The target is a DUF35 domain-containing protein from Emcibacter.

Target sequence: MTIKLPVCTSCGKTQYPVREICGECLSDQLEWLEIRAEGELLASVPLYHSLEEFFQERLPWPIGSVRLEDGTVMMVNLGEEHTQPGTEVSLSAEQDYKGRTVYWAHRKEETNE

Starting binder sequence: GNKEEKERLSRIIAILRRVLRIILDDMESEGSMDVAALSFVFEIKELVARAARSKSPRKKRRLLKYILKLFREDFPEYYDRYMPNQ

A model of the two together, with the target as the first chain:
């Protein structure tokens, strides 16, 4: 599975969020390329959107940071609560309620993507 | 001189760190945290940390110029309120 993001042709870094300048080397030589939608979960934390007691049992929103093969770090929603750092994950793109592309990480069950 | 430039760059970094904290606190109190918004904050936070570690004033200056551009694009109201005039 792949996702499409700007990639710097000078240093190879993927840009997320989408930018016109490479955050690593400050080159403006970027191309939209399909990249492998896989990485390693670095960290995870729940987010809370409401203090209402009714929603607390439904709501920690588990989010995490994922390192791609090129070292790029992306903030993502986690498909499985309690996914541990170090786990290999695959990413899927989704449009959020404002039409922004956001990513979900899911554990890779074996060597399949 | 060089001492004055280093002090100016350090002040910009300090302001950026403070305003990023304000943004995060505001997002939490408003219940508006989500991964899209946090992606912008996290990217700028990482770039600021890299600028702070840079030993080269030239590289630090280039990176801070880019950081300020991103900050203005992503958080224009915070930029206008807290950033010094250019």
């Amino acid at each position: 599975m792949t996702i499409k993001l700007p990639v710097c042709t000078s240093c190879g870094k993927t840009q997320y969020p989408v930018r016109e300048i490479c955050g690593e080397c400050l080159s403006d030589q970027l191309e939209w390329l399909e990249i492998r939608a896989e990485g390693e979960l670095l960290a995870s934390v729940p987010l809370y959107h409401s203090l209402e007691e009714f929603f607390q049992e439904r709501l920690p929103w588990p989010i995490g940071s994922v390192r791609l093969e090129d070292g790029t770090v992306m903030m993502v929603n986690l498909g499985e609560e309690h996914t541990q750092p170090g786990t290999e994950v695959s990413l899927s793109a989704e449009q959020d309620y404002k039409g922004r592309t956001v990513y979900w990480a899911h554990r890779k069950e074996e060597t399949n993507e | 001189g060089n001492k004055e430039e280093k002090e100016r760059l350090s002040r910009i970094i300090a302001i950026l760190r403070r305003v990023l904290r304000i943004i995060l606190d505001d997002m939490e109190s408003e219940g508006s945290m989500d991964v899209a918004a946090l992606s912008f904050v996290f990217e700028i936070k990482e770039l600021v940390a890299r600028a702070a570690r840079s030993k080269s004033p030239r590289k630090k200056r280039r990176l801070l110029k880019y950081i300020l551009k991103l900050f203005r694009e992503d958080f224009p109201e915070y930029y206008d309120r807290y950033m010094p005039n250019q």

All structures and binding effects described here are model predictions, and experiments might show otherwise.

## Step 1: L38F+R50E

Following L38F+R50E, the complex shows greatly impaired predicted binding, with no reliable pose. In the starting binder, L38 grazes target L47 and I63, while R50 forms a salt bridge with target E24 and hydrogen bonds to the G23 and E24 backbone. Glutamate may repel E24 and phenylalanine may crowd its neighbours, but the effects cannot be separated.

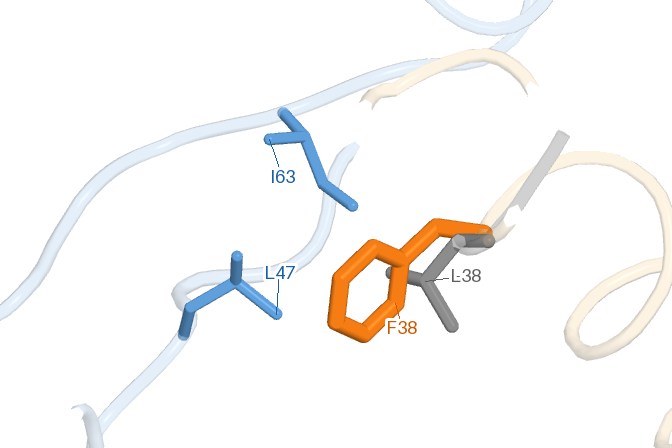
Binder L38F beside target L47 and I63, with the old side chain gray, the new one orange and target residues blue. Here and below, any dashes link polar atoms that lie close in one sampled model; the description keeps to bonds found in a majority of the models.

## Step 2: L38I+Y66R

Applied to the starting binder, L38I+Y66R is predicted to be highly detrimental to binding, and the variant cannot be placed with confidence. Binder Y66 rests against target I21 and L26 and hydrogen-bonds to the I21 backbone. A charged arginine probably suits this hydrophobic patch poorly, although the altered branching at binder position 38 may also matter.

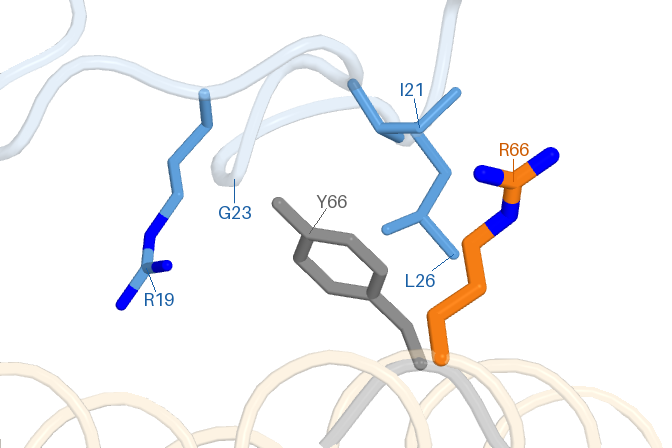
Y66R, overlaid on the earlier pose, with target R19, I21, G23 and L26.

## Step 3: I12L+P84K

Within the binder, I12L+P84K increases predicted affinity, and the variant becomes the incumbent, the best design so far. Neither position 12, in the first helix, nor position 84, in the terminal loop, touches the target steadily before or after. The contacts therefore do not explain the gain.

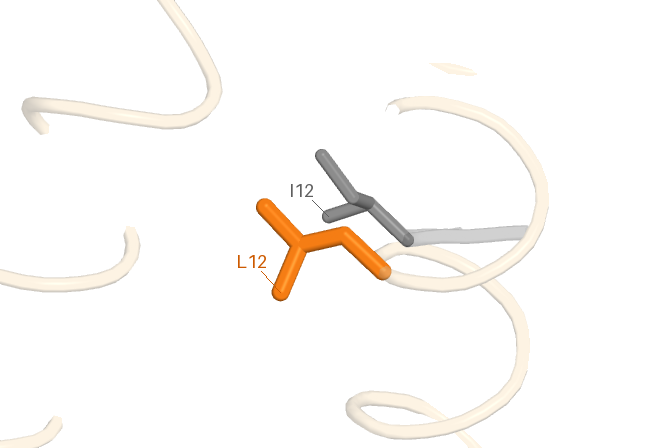
I12L, with no target residue close enough to draw.

## Step 4: E30G+F40I

According to the structural model, E30G+F40I leaves binding essentially unaffected, so the incumbent stays. Glycine removes a marginal contact with target L51. In the second helix, isoleucine only brushes target P17 and R19, where F40 packed against P17. Neither original contact appears essential.

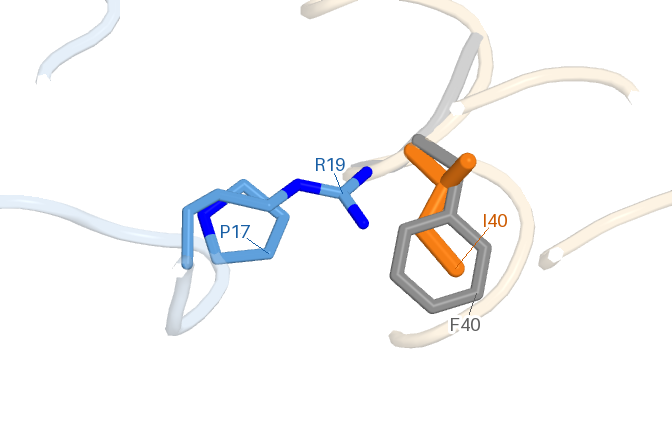
F40I beside target P17 and R19.

## Step 5: L38P+D74E

L38P+D74E is expected to lower affinity sharply. In the third helix, binder E74 keeps the salt bridge to target R19 and adds one to R100. However, the pose shifts, and binder V35 loses its packing against target I63, V76 and N77 while finding other contacts. Proline, which lacks a backbone amide hydrogen, plausibly distorts the second helix.

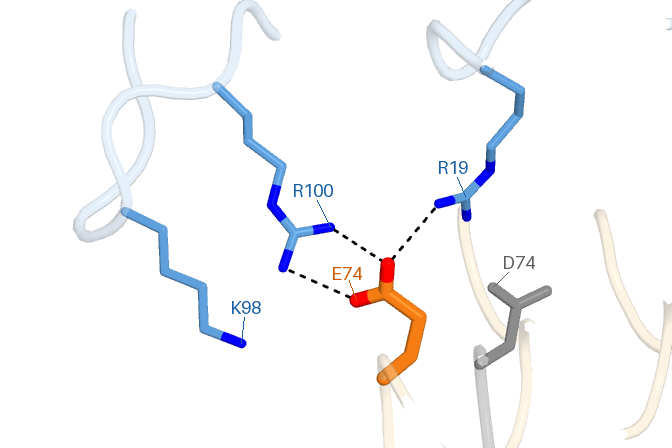
D74E with target R19, K98 and R100.

## Step 6: A36M+F42M

Following A36M+F42M, predicted binding is about the same, and the pair is not retained. Binder M36 reaches beyond alanine's partner, target R100, to P17 and V102, whereas M42 loses phenylalanine's contact with target M75. A gain and a loss may cancel, or both may be minor.

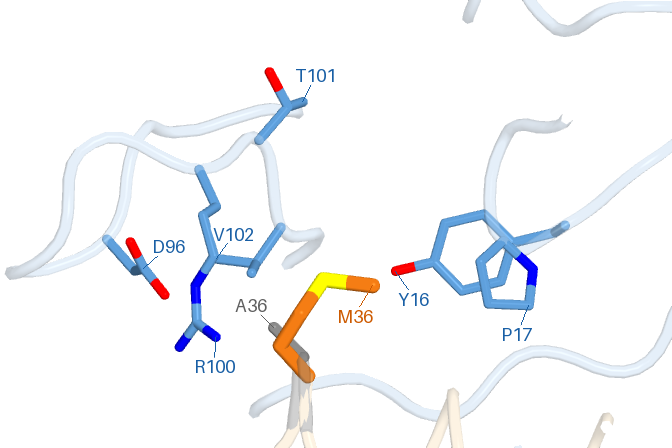
A36M among target residues including P17, R100 and V102.

## Step 7: E28I+G31S

Applied to the incumbent, E28I+G31S is predicted to be detrimental. Binder E28, in the first helix, lightly touches target H49, and G31, in the following loop, grazes H49 and L51. These contacts disappear and the pose shifts. The loop may need the backbone freedom of glycine, though G31S is not tested alone.

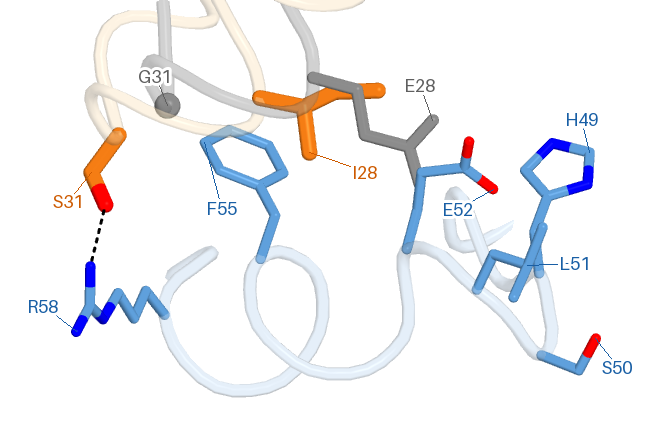
G31S and E28I near target H49, S50, L51 and E52.

## Step 8: E28Y+S29V

The E28Y+S29V change does not appreciably alter predicted affinity, and the incumbent stands. Binder Y28 skims target H49 as glutamate did, while position 29 trades a faint contact with target L51 for one with H49. Neither new side chain packs firmly, consistent with a peripheral location.

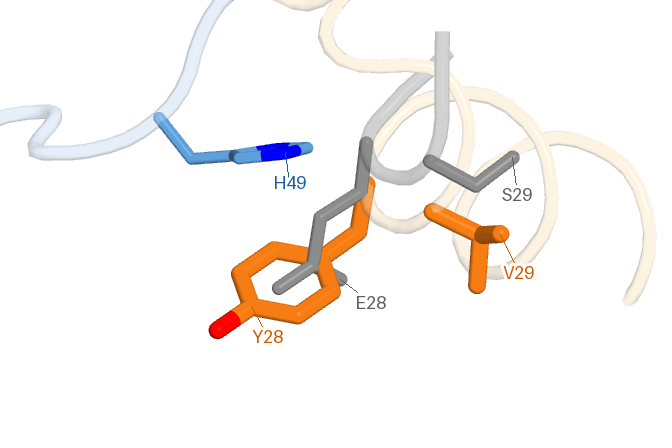
E28Y and S29V beside target H49.

## Step 9: G31F+F42Y

According to the model, G31F+F42Y decreases binding. Binder F31 packs against target H49, S50 and L51 and adds hydrogen bonds through its backbone, while Y42 stays on target M75. Elsewhere, binder F40 loses target P17, and binder R50 loses its hydrogen bond to the target E24 backbone. The added loop contacts may come at the expense of the overall fit.

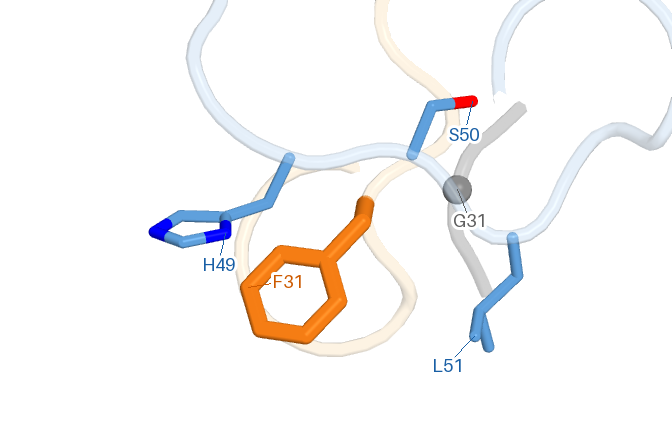
G31F with target H49, S50 and L51.

## Step 10: E30R+V35A

E30R+V35A is expected to lower affinity. Binder V35, at the start of the second helix, nestles among target I63, V76, N77 and V102, of which alanine reaches only V76. Since position 30 keeps its slight contact with target L51, an underfilled, largely hydrophobic pocket is the likelier cause.

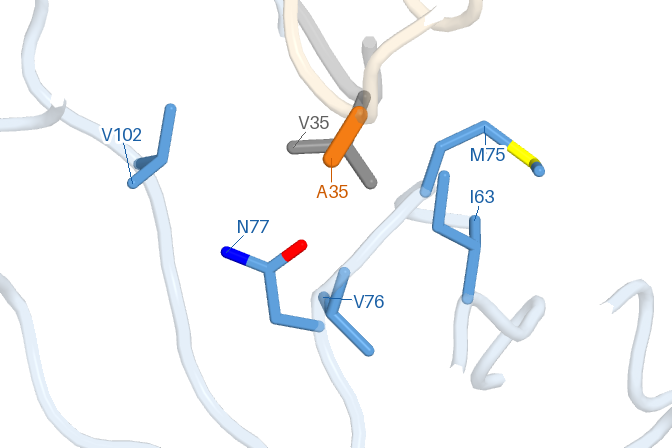
V35A among target I63, M75, V76, N77 and V102.

## Step 11: R62D+Y66H

Following R62D+Y66H, modelled binding is severely impaired, and no dependable pose emerges. In the incumbent's third helix, R62 grazes target L26 and Y66 covers I21 and L26. Histidine offers less hydrophobic surface, and aspartate brings a short, charged side chain toward the same patch, so either could be responsible.

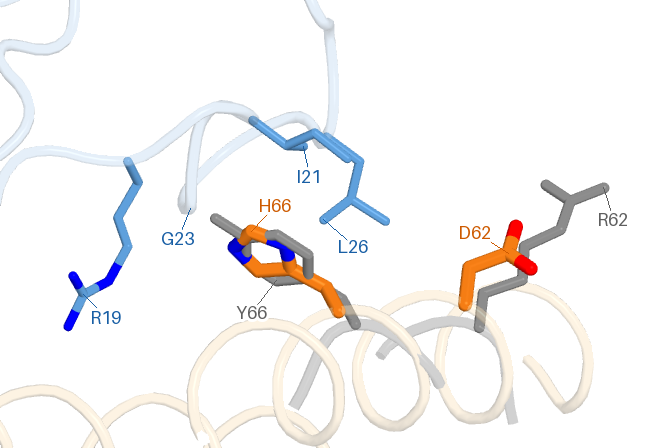
Y66H and R62D with target R19, I21, G23 and L26.

## Step 12: A36Q+Y66F

Applied to the incumbent, A36Q+Y66F is predicted to harm binding. Binder Q36 lies against target R100, as alanine did. Binder F66 retains target I21 and L26 and adds G23, but lacks the hydroxyl to bond with the I21 backbone. That loss may contribute, as may the lost contact between binder V35 and target V102.

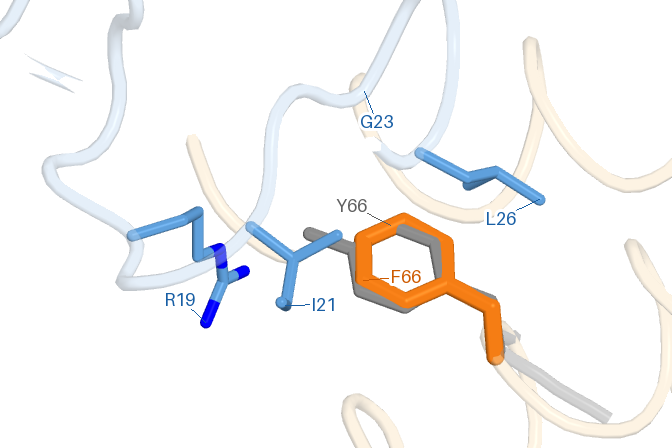
Y66F beside target R19, I21, G23 and L26.

## Step 13: V35F+L70W

Within the binder, V35F+L70W greatly decreases predicted affinity and leaves the pose uncertain. Phenylalanine is probably too large for the target pocket that holds V35. Binder L70 lies against target R19, where tryptophan could also disturb that arginine's salt bridges to binder E43 and D74.

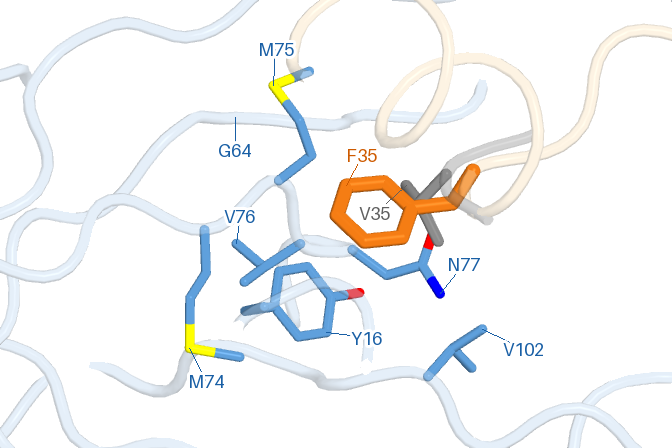
V35F, overlaid on the earlier pose, near target M75, V76, N77 and V102.

## Step 14: E28M+E30I

According to the structural model, E28M+E30I weakens binding. Binder positions 28 and 30 still only graze target H49 and L51, respectively, so the contacts offer no clear explanation. The new hydrophobic side chains remove negative charge without finding firm packing on the target.

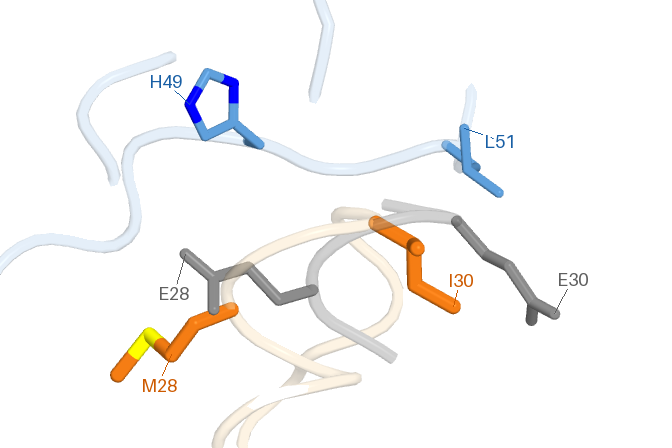
E30I and E28M with target H49 and L51.

## Step 15: V35Y+F40I

V35Y+F40I is expected to lower affinity substantially, and no trustworthy pose is obtained. Binder F40I, beside target P17, is tolerated in step 4, which points toward V35Y. As in step 13, an aromatic ring seems unable to fit where valine meets target I63, V76, N77 and V102.

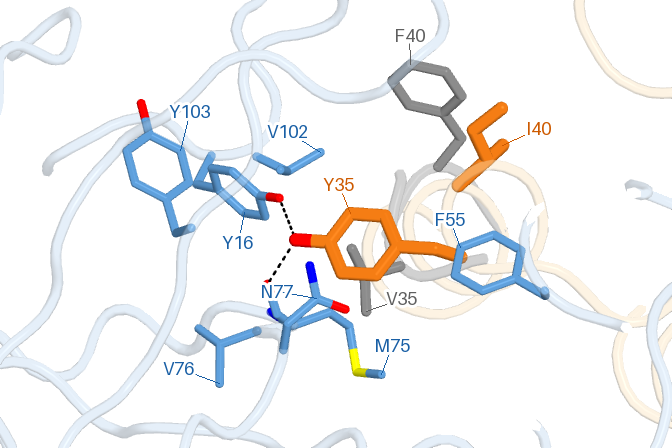
V35Y and F40I with target residues including M75, V76, N77 and V102.

## Step 16: A37L+F40Y

Following A37L+F40Y, computed binding is essentially unchanged, and the incumbent is kept. Binder L37 remains at the fringe of target R100, and Y40 preserves the ring's contact with target P17. The extra atoms apparently find nothing useful to engage.

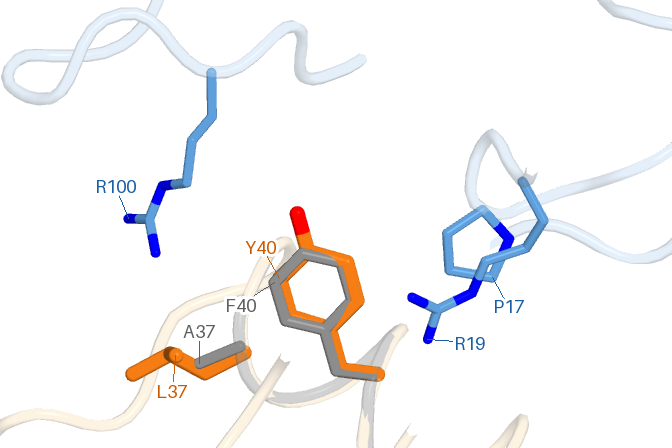
F40Y and A37L near target P17, R19 and R100.

## Step 17: F42Q+R50N

Applied to the incumbent, F42Q+R50N is predicted to be beneficial, and both substitutions are carried forward. Binder N50 gives up the salt bridge to target E24 but keeps the hydrogen bonds to the G23 and E24 backbone, suggesting that a neutral amide suffices. Binder Q42 only grazes target V73 and M75, where phenylalanine packed against M75.

Meanwhile, binder D34, V35 and L38 gain packing against target F55, M75 and I63, respectively, although binder F40 loses target P17 and binder Y66 its hydrogen bond. The smaller side chains may let the second helix settle more favourably, but neither can be credited alone.

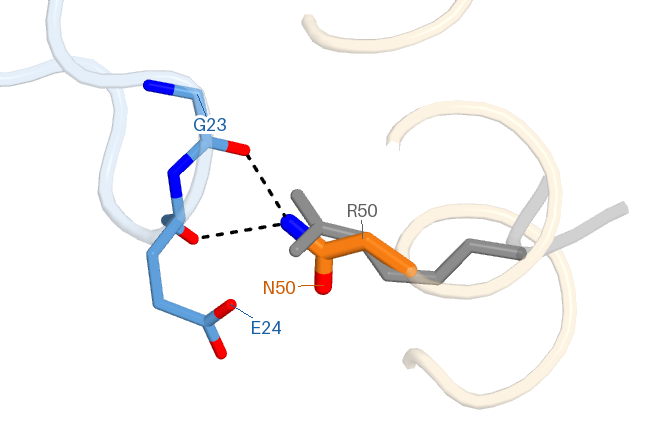
R50N beside target G23 and E24.

## Step 18: S39A+N50R

Within the new incumbent, S39A+N50R strongly decreases predicted affinity. Binder A39 packs against target Y16 and M75, which serine only brushed, and R50 regains its salt bridge to target E24. However, E24 loses a salt bridge with binder R53 and a backbone hydrogen bond from binder K59, and binder D34 leaves target F55. The long arginine may displace these other partners of E24, though losing the serine hydroxyl could also matter.

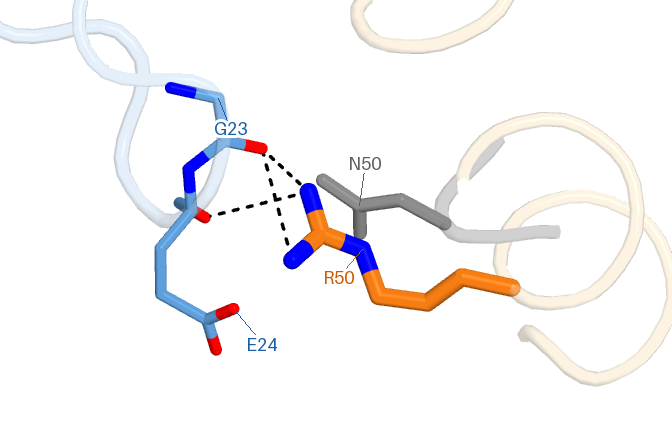
N50R beside target G23 and E24.

## Step 19: M33L+A36M

According to the model, M33L+A36M increases binding, and this variant becomes the incumbent. In the binder loop, L33 touches target L47 as lightly as methionine did, while M36 keeps target R100 and adds V102. This extra hydrophobic packing is a plausible cause, although A36M is never isolated and gives no net gain alongside F42M in step 6.

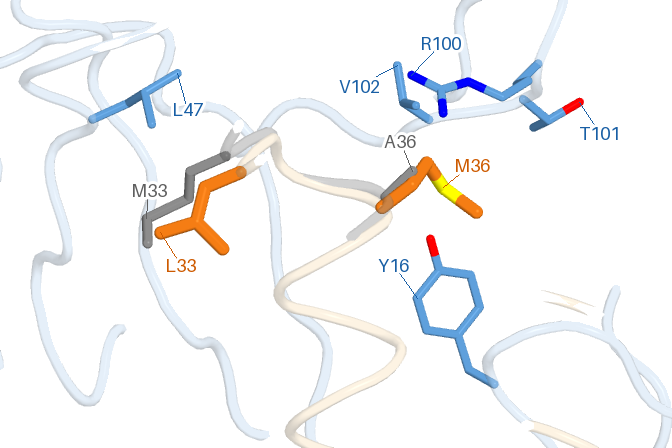
A36M and M33L with target residues including L47, R100 and V102.

## The resulting design

The best design overall carries I12L+M33L+A36M+F42Q+R50N+P84K. It is predicted to bind far better than the starting design, and its interface is modelled with confidence.

Final binder sequence: GNKEEKERLSRLIAILRRVLRIILDDMESEGSLDVMALSFVQEIKELVANAARSKSPRKKRRLLKYILKLFREDFPEYYDRYMKNQ

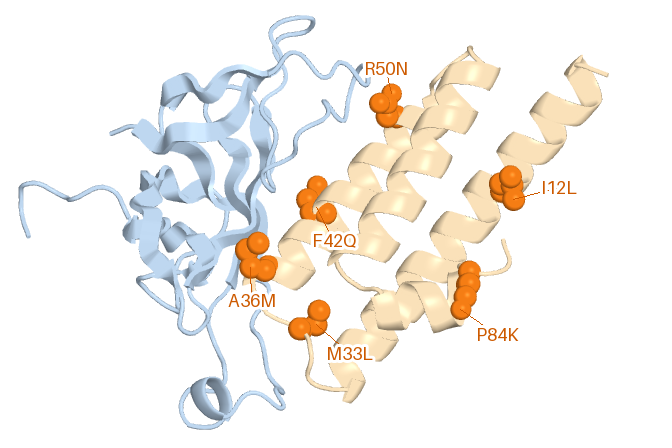
The final complex, with the target pale blue, the binder pale orange and side chains that differ from the start as orange spheres.

## What the target asks of a binder

The predictions favour an interface centred on the binder's second helix, although paired substitutions make each positional preference an inference. Position 35 is best served by a compact, branched hydrophobic residue: valine fits among target I63, M75, V76, N77 and V102, where alanine appears too small and aromatic rings too large. Nearby, the preferred design has methionine at 36 against target R100 and V102, leucine at 38 against I63 and M75, and serine at 39 against M75. In the preceding binder loop, G31 hydrogen-bonds to the target L51 backbone and D34 pairs with target R100.

Further along, the model favours neutral amides at binder positions 42 and 50. N50 bonds to the backbone of target G23 and E24, leaving binder R53 to answer the charge of E24 and binder K59 to bond to its backbone. Acidic residues at binder positions 43 and 74 pair with target R19, against which binder L70 also rests. On the third helix, tyrosine at 66 covers target I21, while binder R62 and L63 meet target L26.

The predictions argue against resizing binder V35, replacing L38 (whether by proline, phenylalanine or isoleucine), replacing G31 or Y66, and placing acidic residues at 50 or 62. Binder positions 29, 37 and 40 appear tolerant, and hydrophobic residues at 28 and 30 bring no modelled benefit. An added salt bridge or packing contact is no guarantee of better predicted binding when it comes with losses elsewhere in the interface.